# Nanobody designs against a Natranaeroarchaeum DUF371 protein

The target was a DUF371 domain-containing protein from Natranaeroarchaeum.

Target sequence: MEERISAHGHKHVSADHASTFEVTTDDFLTPAGDCILAIEADRAPADFDPEFVDACQDAEATITATVEVGGMSQSVTGSGHPDLSFESDRSAVVRASDHVDDRTVTVNADHGAIGIDDEIVDALAAGTELTLTLEVE

Starting nanobody, numbered sequentially along the chain: QVQLVESGGGLVQAGGTLKLSCAASGSTSSIIRRAWYRQAPGKQRELVASINSEGSTAYADSVKGRFTISKDNAENTLYLRMNSLKPEDTAVYYCKARTYRGGEYDDYWGQGTQVTVSS

Here is the predicted structure of the unmutated complex.
Amino acid sequence: MEERISAHGHKHVSADHASTFEVTTDDFLTPAGDCILAIEADRAPADFDPEFVDACQDAEATITATVEVGGMSQSVTGSGHPDLSFESDRSAVVRASDHVDDRTVTVNADHGAIGIDDEIVDALAAGTELTLTLEVE
Amino acid sequence: QVQLVESGGGLVQAGGTLKLSCAASGSTSSIIRRAWYRQAPGKQRELVASINSEGSTAYADSVKGRFTISKDNAENTLYLRMNSLKPEDTAVYYCKARTYRGGEYDDYWGQGTQVTVSS
Repeated sequence: MEERISAHGHKHVSADHASTFEVTTDDFLTPAGDCILAIEADRAPADFDPEFVDACQDAEATITATVEVGGMSQSVTGSGHPDLSFESDRSAVVRASDHVDDRTVTVNADHGAIGIDDEIVDALAAGTELTLTLEVE
Repeated sequence: QVQLVESGGGLVQAGGTLKLSCAASGSTSSIIRRAWYRQAPGKQRELVASINSEGSTAYADSVKGRFTISKDNAENTLYLRMNSLKPEDTAVYYCKARTYRGGEYDDYWGQGTQVTVSS
């Protein structure tokens, strides 16, 4: 099962945050937003199919987040969690920690924004389109 | 300082398989990212695949599903397994390592290995 979000980068994308990365519906990004990879997302967790959400609400589920940017892609693997609410209408957040809030789409991920390939980060800093695909197994 | 030596290139028919290796030596403990790049005649060098110290992999769309990057930390060796090769995969393939030490990034490149895919 999968869900997709389309967004794009911004000149202030730095991807310096160690424990998270984020795709947001916001139309702005300041240098302080060091976890944000892309802005102006067309969807948020609150838009996801209930069947997908139900599958993610299981600590034994595997959730793979794939970013596609500029003819490149990178996948990050995390876990489900029973407390994932998928209630945010604003942002999707991948977390390397086990913290859960309404934006969190997976926990215990391999890394946050700092682990995204520098070629992908450079393309995002140029404003390139991003597709985020979440797959649950 | 890091030294990189590629091997495993050669001539192969379309649809074939090759496995490239890149042996790293020197100050390898500071390497945070390893990658394969390629450069075809008349084209810019492009990323093929990378793997970071956490094991996360990135791929060019043109090779995703056909190529697999992997590493063996005990042998300080990076691999690229190339399946379903096409004539457009013909290029010189370069190994790259990026180090981080004392707040500074450094990039190291191998000399390259030729891969030629015939129709």

Nothing here was measured: every structure and every effect on binding is a prediction.

## The CDR2 edge and the arginines of CDR1 and CDR3

Engineered into the starting nanobody, the Tyr59 to Thr and Arg98 to Asn mutations greatly loosened predicted binding. Tyr59, in CDR2, had made a backbone-to-backbone hydrogen bond with target Ser73, and Arg98, in CDR3, a salt bridge with target Asp118. The variant could not be placed reliably on the target, perhaps because neutral Asn cannot supply that bridge.

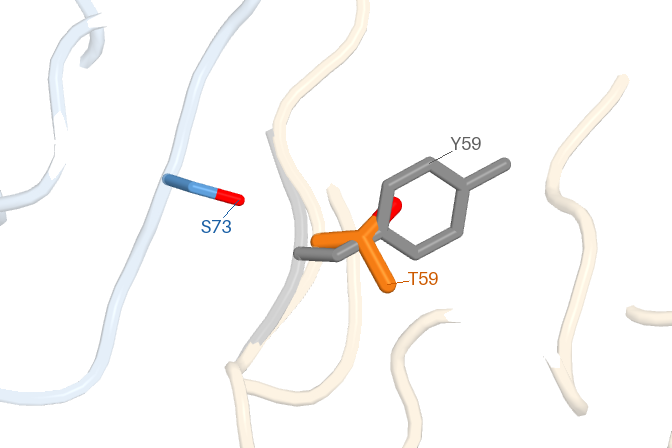
Tyr59 to Thr near target Ser73, overlaid on the parent pose, with the old side chain gray, the new one orange and target residues blue. These views use one predicted model apiece and draw its polar contacts as dashes; the text counts only contacts that most of the models share.

Here is what Arg33 to Asp with Tyr59 to Gln did: it sharply lowered predicted affinity. Arg33, in CDR1, had formed salt bridges with target Asp117 and Asp118. No dependable complex emerged, plausibly because Asp brought negative charge to an acidic patch.

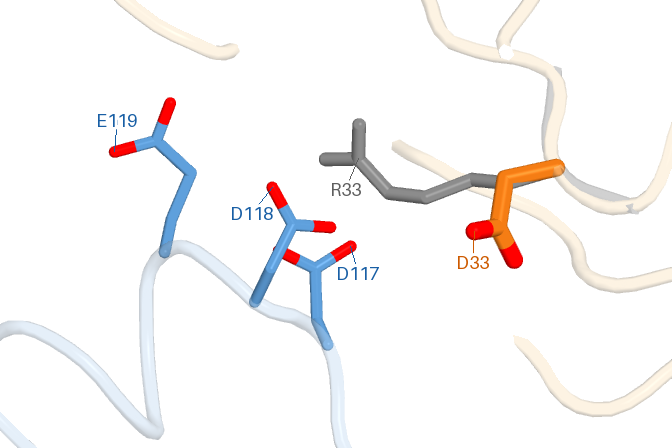
Arg33 to Asp, overlaid near target Asp117, Asp118 and Glu119.

Tyr59 to Phe with Arg98 to Tyr was evaluated next, and was predicted to bind far more loosely than the parent sequence. Its placement was uncertain. Phe removes only a hydroxyl, and Tyr59 had bonded through its backbone, so suspicion fell on losing the charge opposite target Asp118.

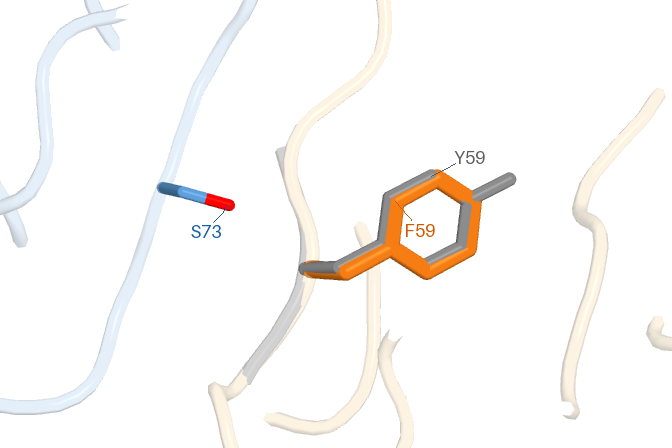
Tyr59 to Phe, overlaid near target Ser73.

## The CDR2 loop and its neighbors

What the Asn52 to Arg, Ser56 to His variant did to predicted binding was reduce it greatly. Asn52 had hydrogen-bonded to the backbone of target Gly115. Ser56 had bonded to target Gln74, His111 and the Ser75 backbone, while resting against His111. The larger replacements may have crowded these short-range bonds, and the model found no convincing pose.

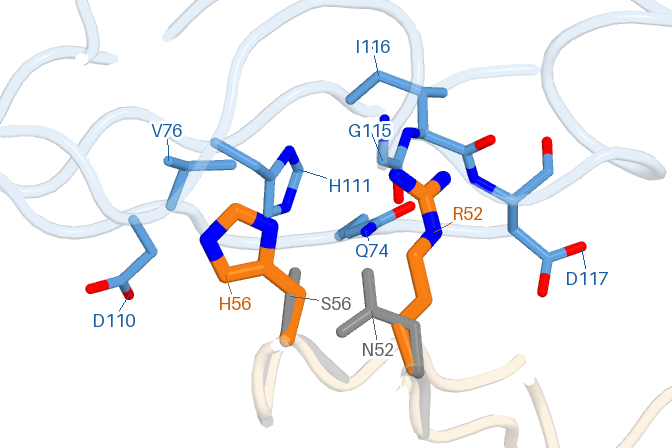
Asn52 to Arg and Ser56 to His, overlaid near target Gln74, His111 and Gly115.

Asn52 to Ser with Tyr59 to Gly substantially weakened computed binding. The binding mode became unclear. Ser may have been too short to reach target Gly115, or flexible Gly may have unsettled the backbone facing target Ser73.

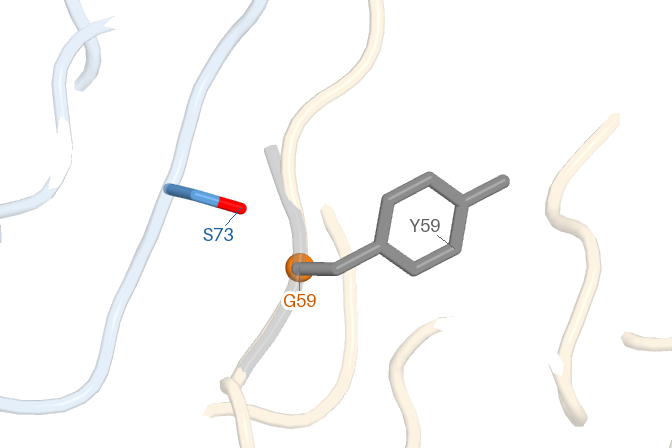
Tyr59 to Gly, overlaid near target Ser73.

Introduced together, Arg33 to Asn and Asn52 to Tyr loosened predicted binding by a wide margin. This design gave up the charge facing target Asp117 and Asp118 and put a ring where a small amide had met target Gly115. Either could explain the lack of a credible complex.

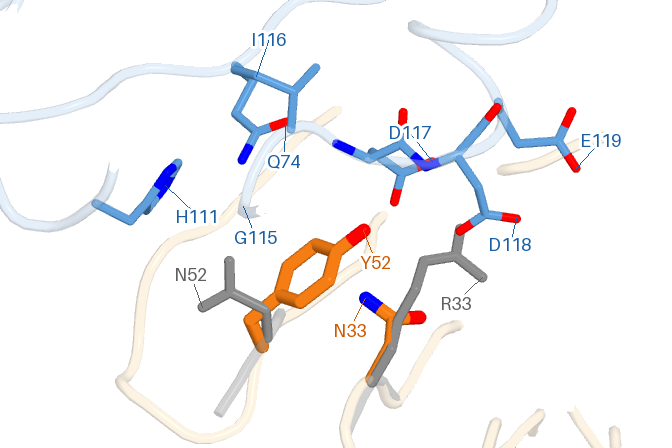
Arg33 to Asn and Asn52 to Tyr, overlaid near target Gly115, Asp117 and Asp118.

Asn52 to Leu with Ser56 to Gln lowered expected affinity steeply. Leu cannot reproduce the side-chain hydrogen bond to target Gly115, and Gln may have been too long for the site between target Gln74 and His111. No trustworthy pose remained.

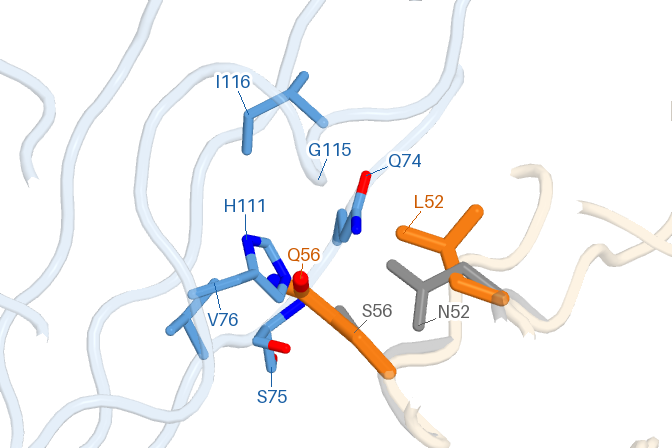
Asn52 to Leu and Ser56 to Gln, overlaid near target Gln74, His111 and Gly115.

The design carrying Arg33 to Asn and Asn52 to Phe was a much looser predicted binder than the parent sequence. Like its Tyr52 counterpart, it lacked a settled position. With or without a hydroxyl, the ring evidently did not make up for the original bonds to target Gly115, Asp117 and Asp118.

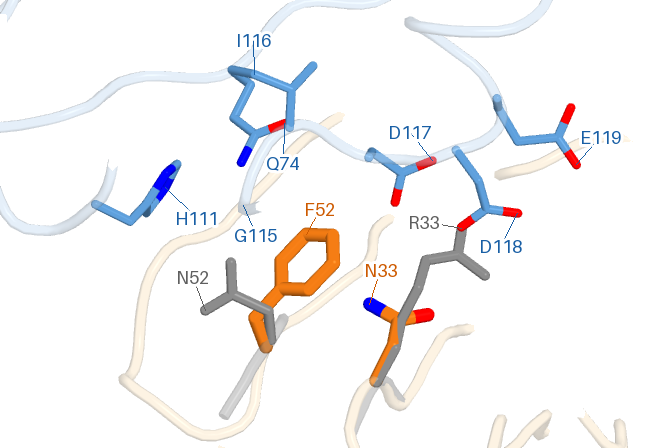
Arg33 to Asn and Asn52 to Phe, overlaid near target Gly115, Asp117 and Asp118.

## CDR2 against target Gln74, His111 and Asp117

Relative to the parent sequence, Glu54 to Phe with Ala58 to Val greatly improved predicted binding. Glu54 had touched only target His111, whereas Phe lay across His111, Ile114 and Gly115. Val kept Ala's contacts with target Gln74 and Asp117 and also reached Ile120, while binder Lys64 gained packing against target Ser73. Burying more nonpolar surface while sparing the key polar side chains probably helped, though neither mutation was tested alone. This design became the parent sequence.

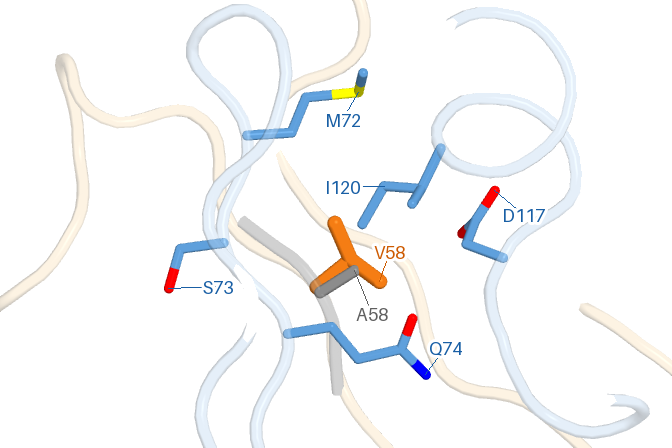
Ala58 to Val near target Gln74, Asp117 and Ile120.

What Ser50 to Asp with Val58 to Pro did to modelled binding was weaken it severely. Ser50 had hydrogen-bonded to target Asp117, which another carboxylate would probably repel. Pro may also have distorted the strand that held Val58 against the target. The prediction offered no reliable arrangement.

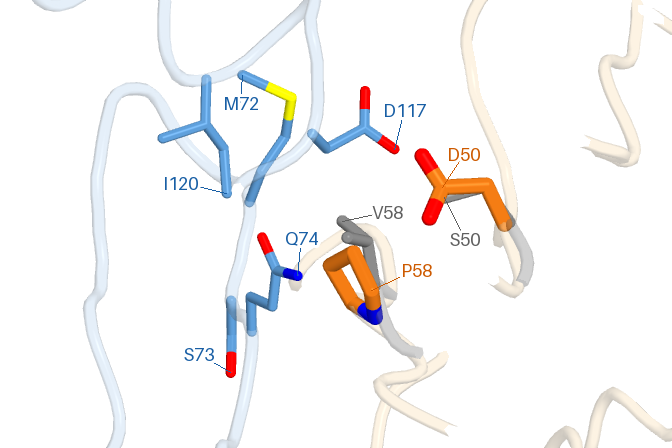
Ser50 to Asp and Val58 to Pro, overlaid near target Gln74, Asp117 and Ile120.

Engineered into the parent sequence, Ser56 to Thr and Thr57 to Asn loosened predicted binding considerably. Thr56 retained the hydrogen bonds to target Gln74 and His111 and added packing against Asp110. Position 57 only grazed target Ser73, Gln74 and Ser75, before and after. Binder Lys64 lost its packing against target Ser73, but these modest shifts did not explain so large a drop.

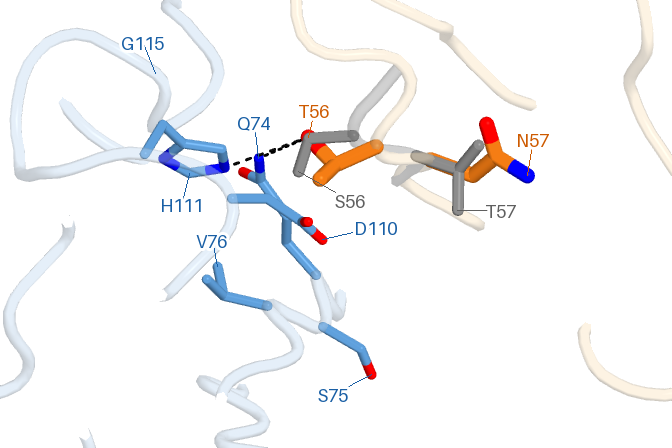
Ser56 to Thr and Thr57 to Asn near target Gln74, Asp110 and His111.

Ser50 to Tyr with Val58 to Ile drove predicted affinity far down. Both original residues had contacted target Asp117, Ser by hydrogen bonding and Val by packing. Enlarging both may have overfilled that space, as the variant could not be positioned with confidence.

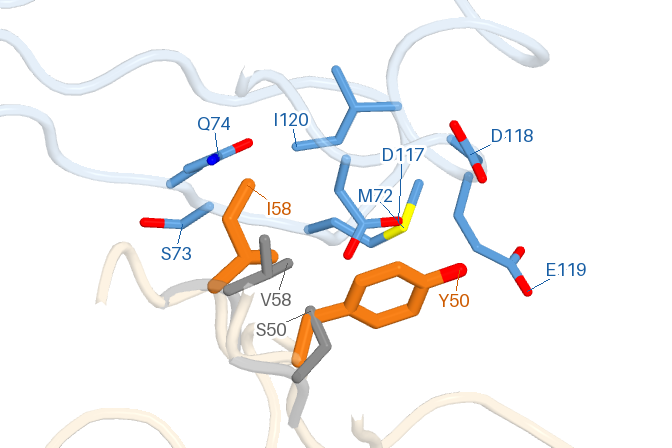
Ser50 to Tyr and Val58 to Ile, overlaid near target Gln74, Asp117 and Ile120.

Ile32 to Gln with Val58 to Ser gave a far looser predicted binder than the parent sequence, with no well-defined complex. Ile32, in CDR1, had made no consistent target contact, so any effect there was probably indirect. Ser offered less nonpolar surface than Val to target Gln74, Asp117 and Ile120.

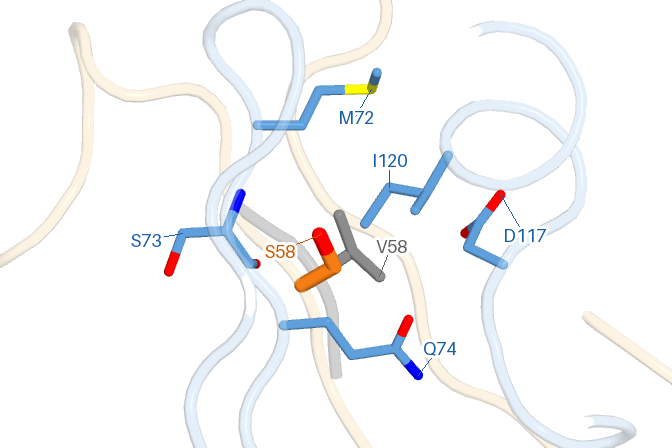
Val58 to Ser, overlaid near target Gln74, Asp117 and Ile120.

The Phe54 to Ile, Ser56 to Leu variant reduced computed binding heavily. It gave up the flat ring over target His111, Ile114 and Gly115, along with the hydroxyl suited to target Gln74 and His111. Its pose was unresolved, suggesting that hydrophobicity alone was not enough here.

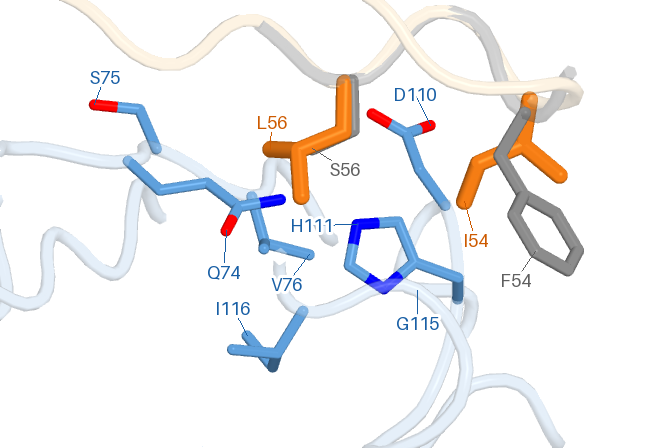
Phe54 to Ile and Ser56 to Leu, overlaid near target Gln74, His111 and Gly115.

Ser50 to Asn with Asn52 to His greatly weakened predicted binding. Both replacements can donate hydrogen bonds, yet no secure pose was found. The original bonds to target Asp117 and Gly115 may have depended on exact side-chain length and shape.

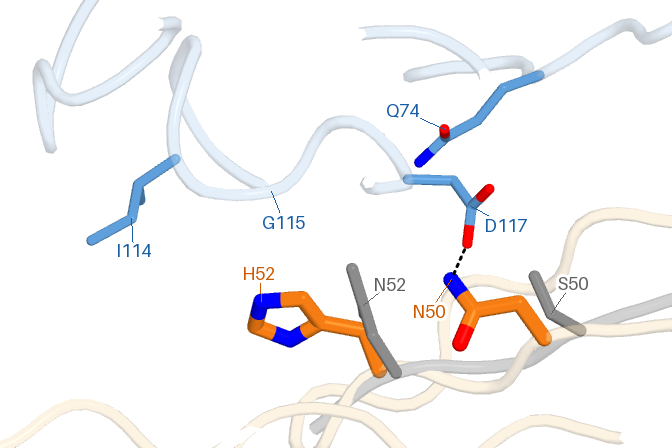
Ser50 to Asn and Asn52 to His near target Gly115 and Asp117.

## The acidic patch and the CDR2 edge

The Arg33 to Thr and Arg98 to Met mutations loosened modelled binding drastically. In the parent sequence, Arg33 had paired with target Asp117 and Arg98 with target Asp118. Neutral replacements could form neither salt bridge, a likely reason the variant had no clear place on the target.

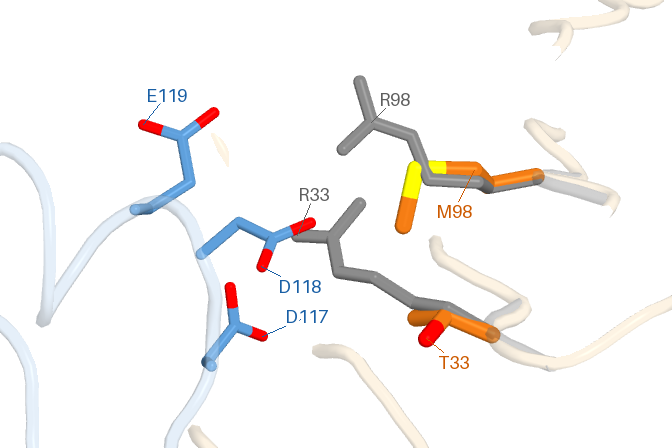
Arg33 to Thr and Arg98 to Met, overlaid near target Asp117, Asp118 and Glu119.

Here is what Arg33 to Lys with Thr57 to Glu did: it raised predicted affinity. Where Arg had bridged only to target Asp117, Lys packed against Asp117 and bridged to both it and Asp118. Glu57, like Thr, merely brushed target Ser73, Gln74 and Ser75, and binder Val58 lost contact with target Ile120. Better charge pairing was a plausible cause, although the mutations were not separated. Both were kept.

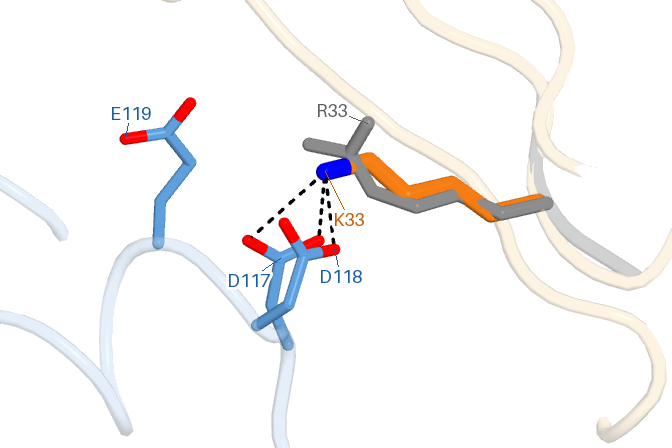
Arg33 to Lys near target Asp117, Asp118 and Glu119.

## The whole interface

The best design combined Arg33 to Lys, Glu54 to Phe, Thr57 to Glu and Ala58 to Val. It had a confidently modelled interface and was predicted to bind far better than the starting nanobody.

Final sequence: QVQLVESGGGLVQAGGTLKLSCAASGSTSSIIKRAWYRQAPGKQRELVASINSFGSEVYADSVKGRFTISKDNAENTLYLRMNSLKPEDTAVYYCKARTYRGGEYDDYWGQGTQVTVSS

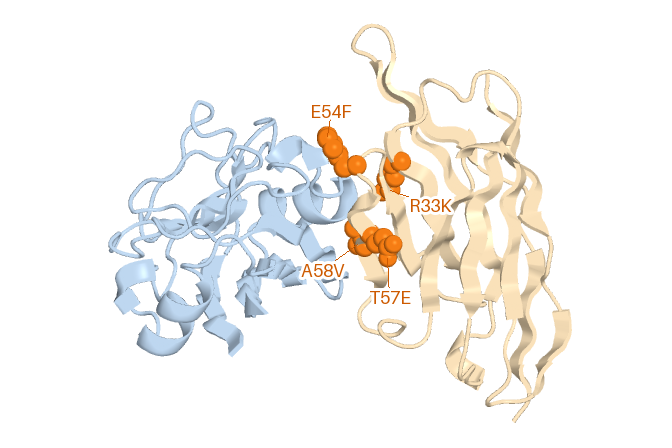
The final complex, with the target pale blue, the binder pale orange and side chains that differ from the start as orange spheres.

Because mutations came in pairs, the preferences at individual positions are inferences. The predictions favored positive charge at binder positions 33 and 98, facing target Asp117 and Asp118. They favored the native small polar residues in CDR2: Ser50 for target Asp117, Asn52 for the target Gly115 backbone, and Ser56 for target Gln74 and His111. The gain in packing came with an aromatic Phe54 over target His111, Ile114 and Gly115, and a compact Val58 against target Gln74 and Asp117.

The supporting contacts appeared worth preserving too: binder Tyr37 and Leu47 against target Glu119, Tyr59 and Lys64 at target Ser73, and the Asp61 backbone at target Gly71, although Asp61 also sat near the like-charged target Glu68. The predictions disfavored designs that neutralized position 33 or 98, placed an acid at 33 or 50, or enlarged the side chains at 50, 52 or 56.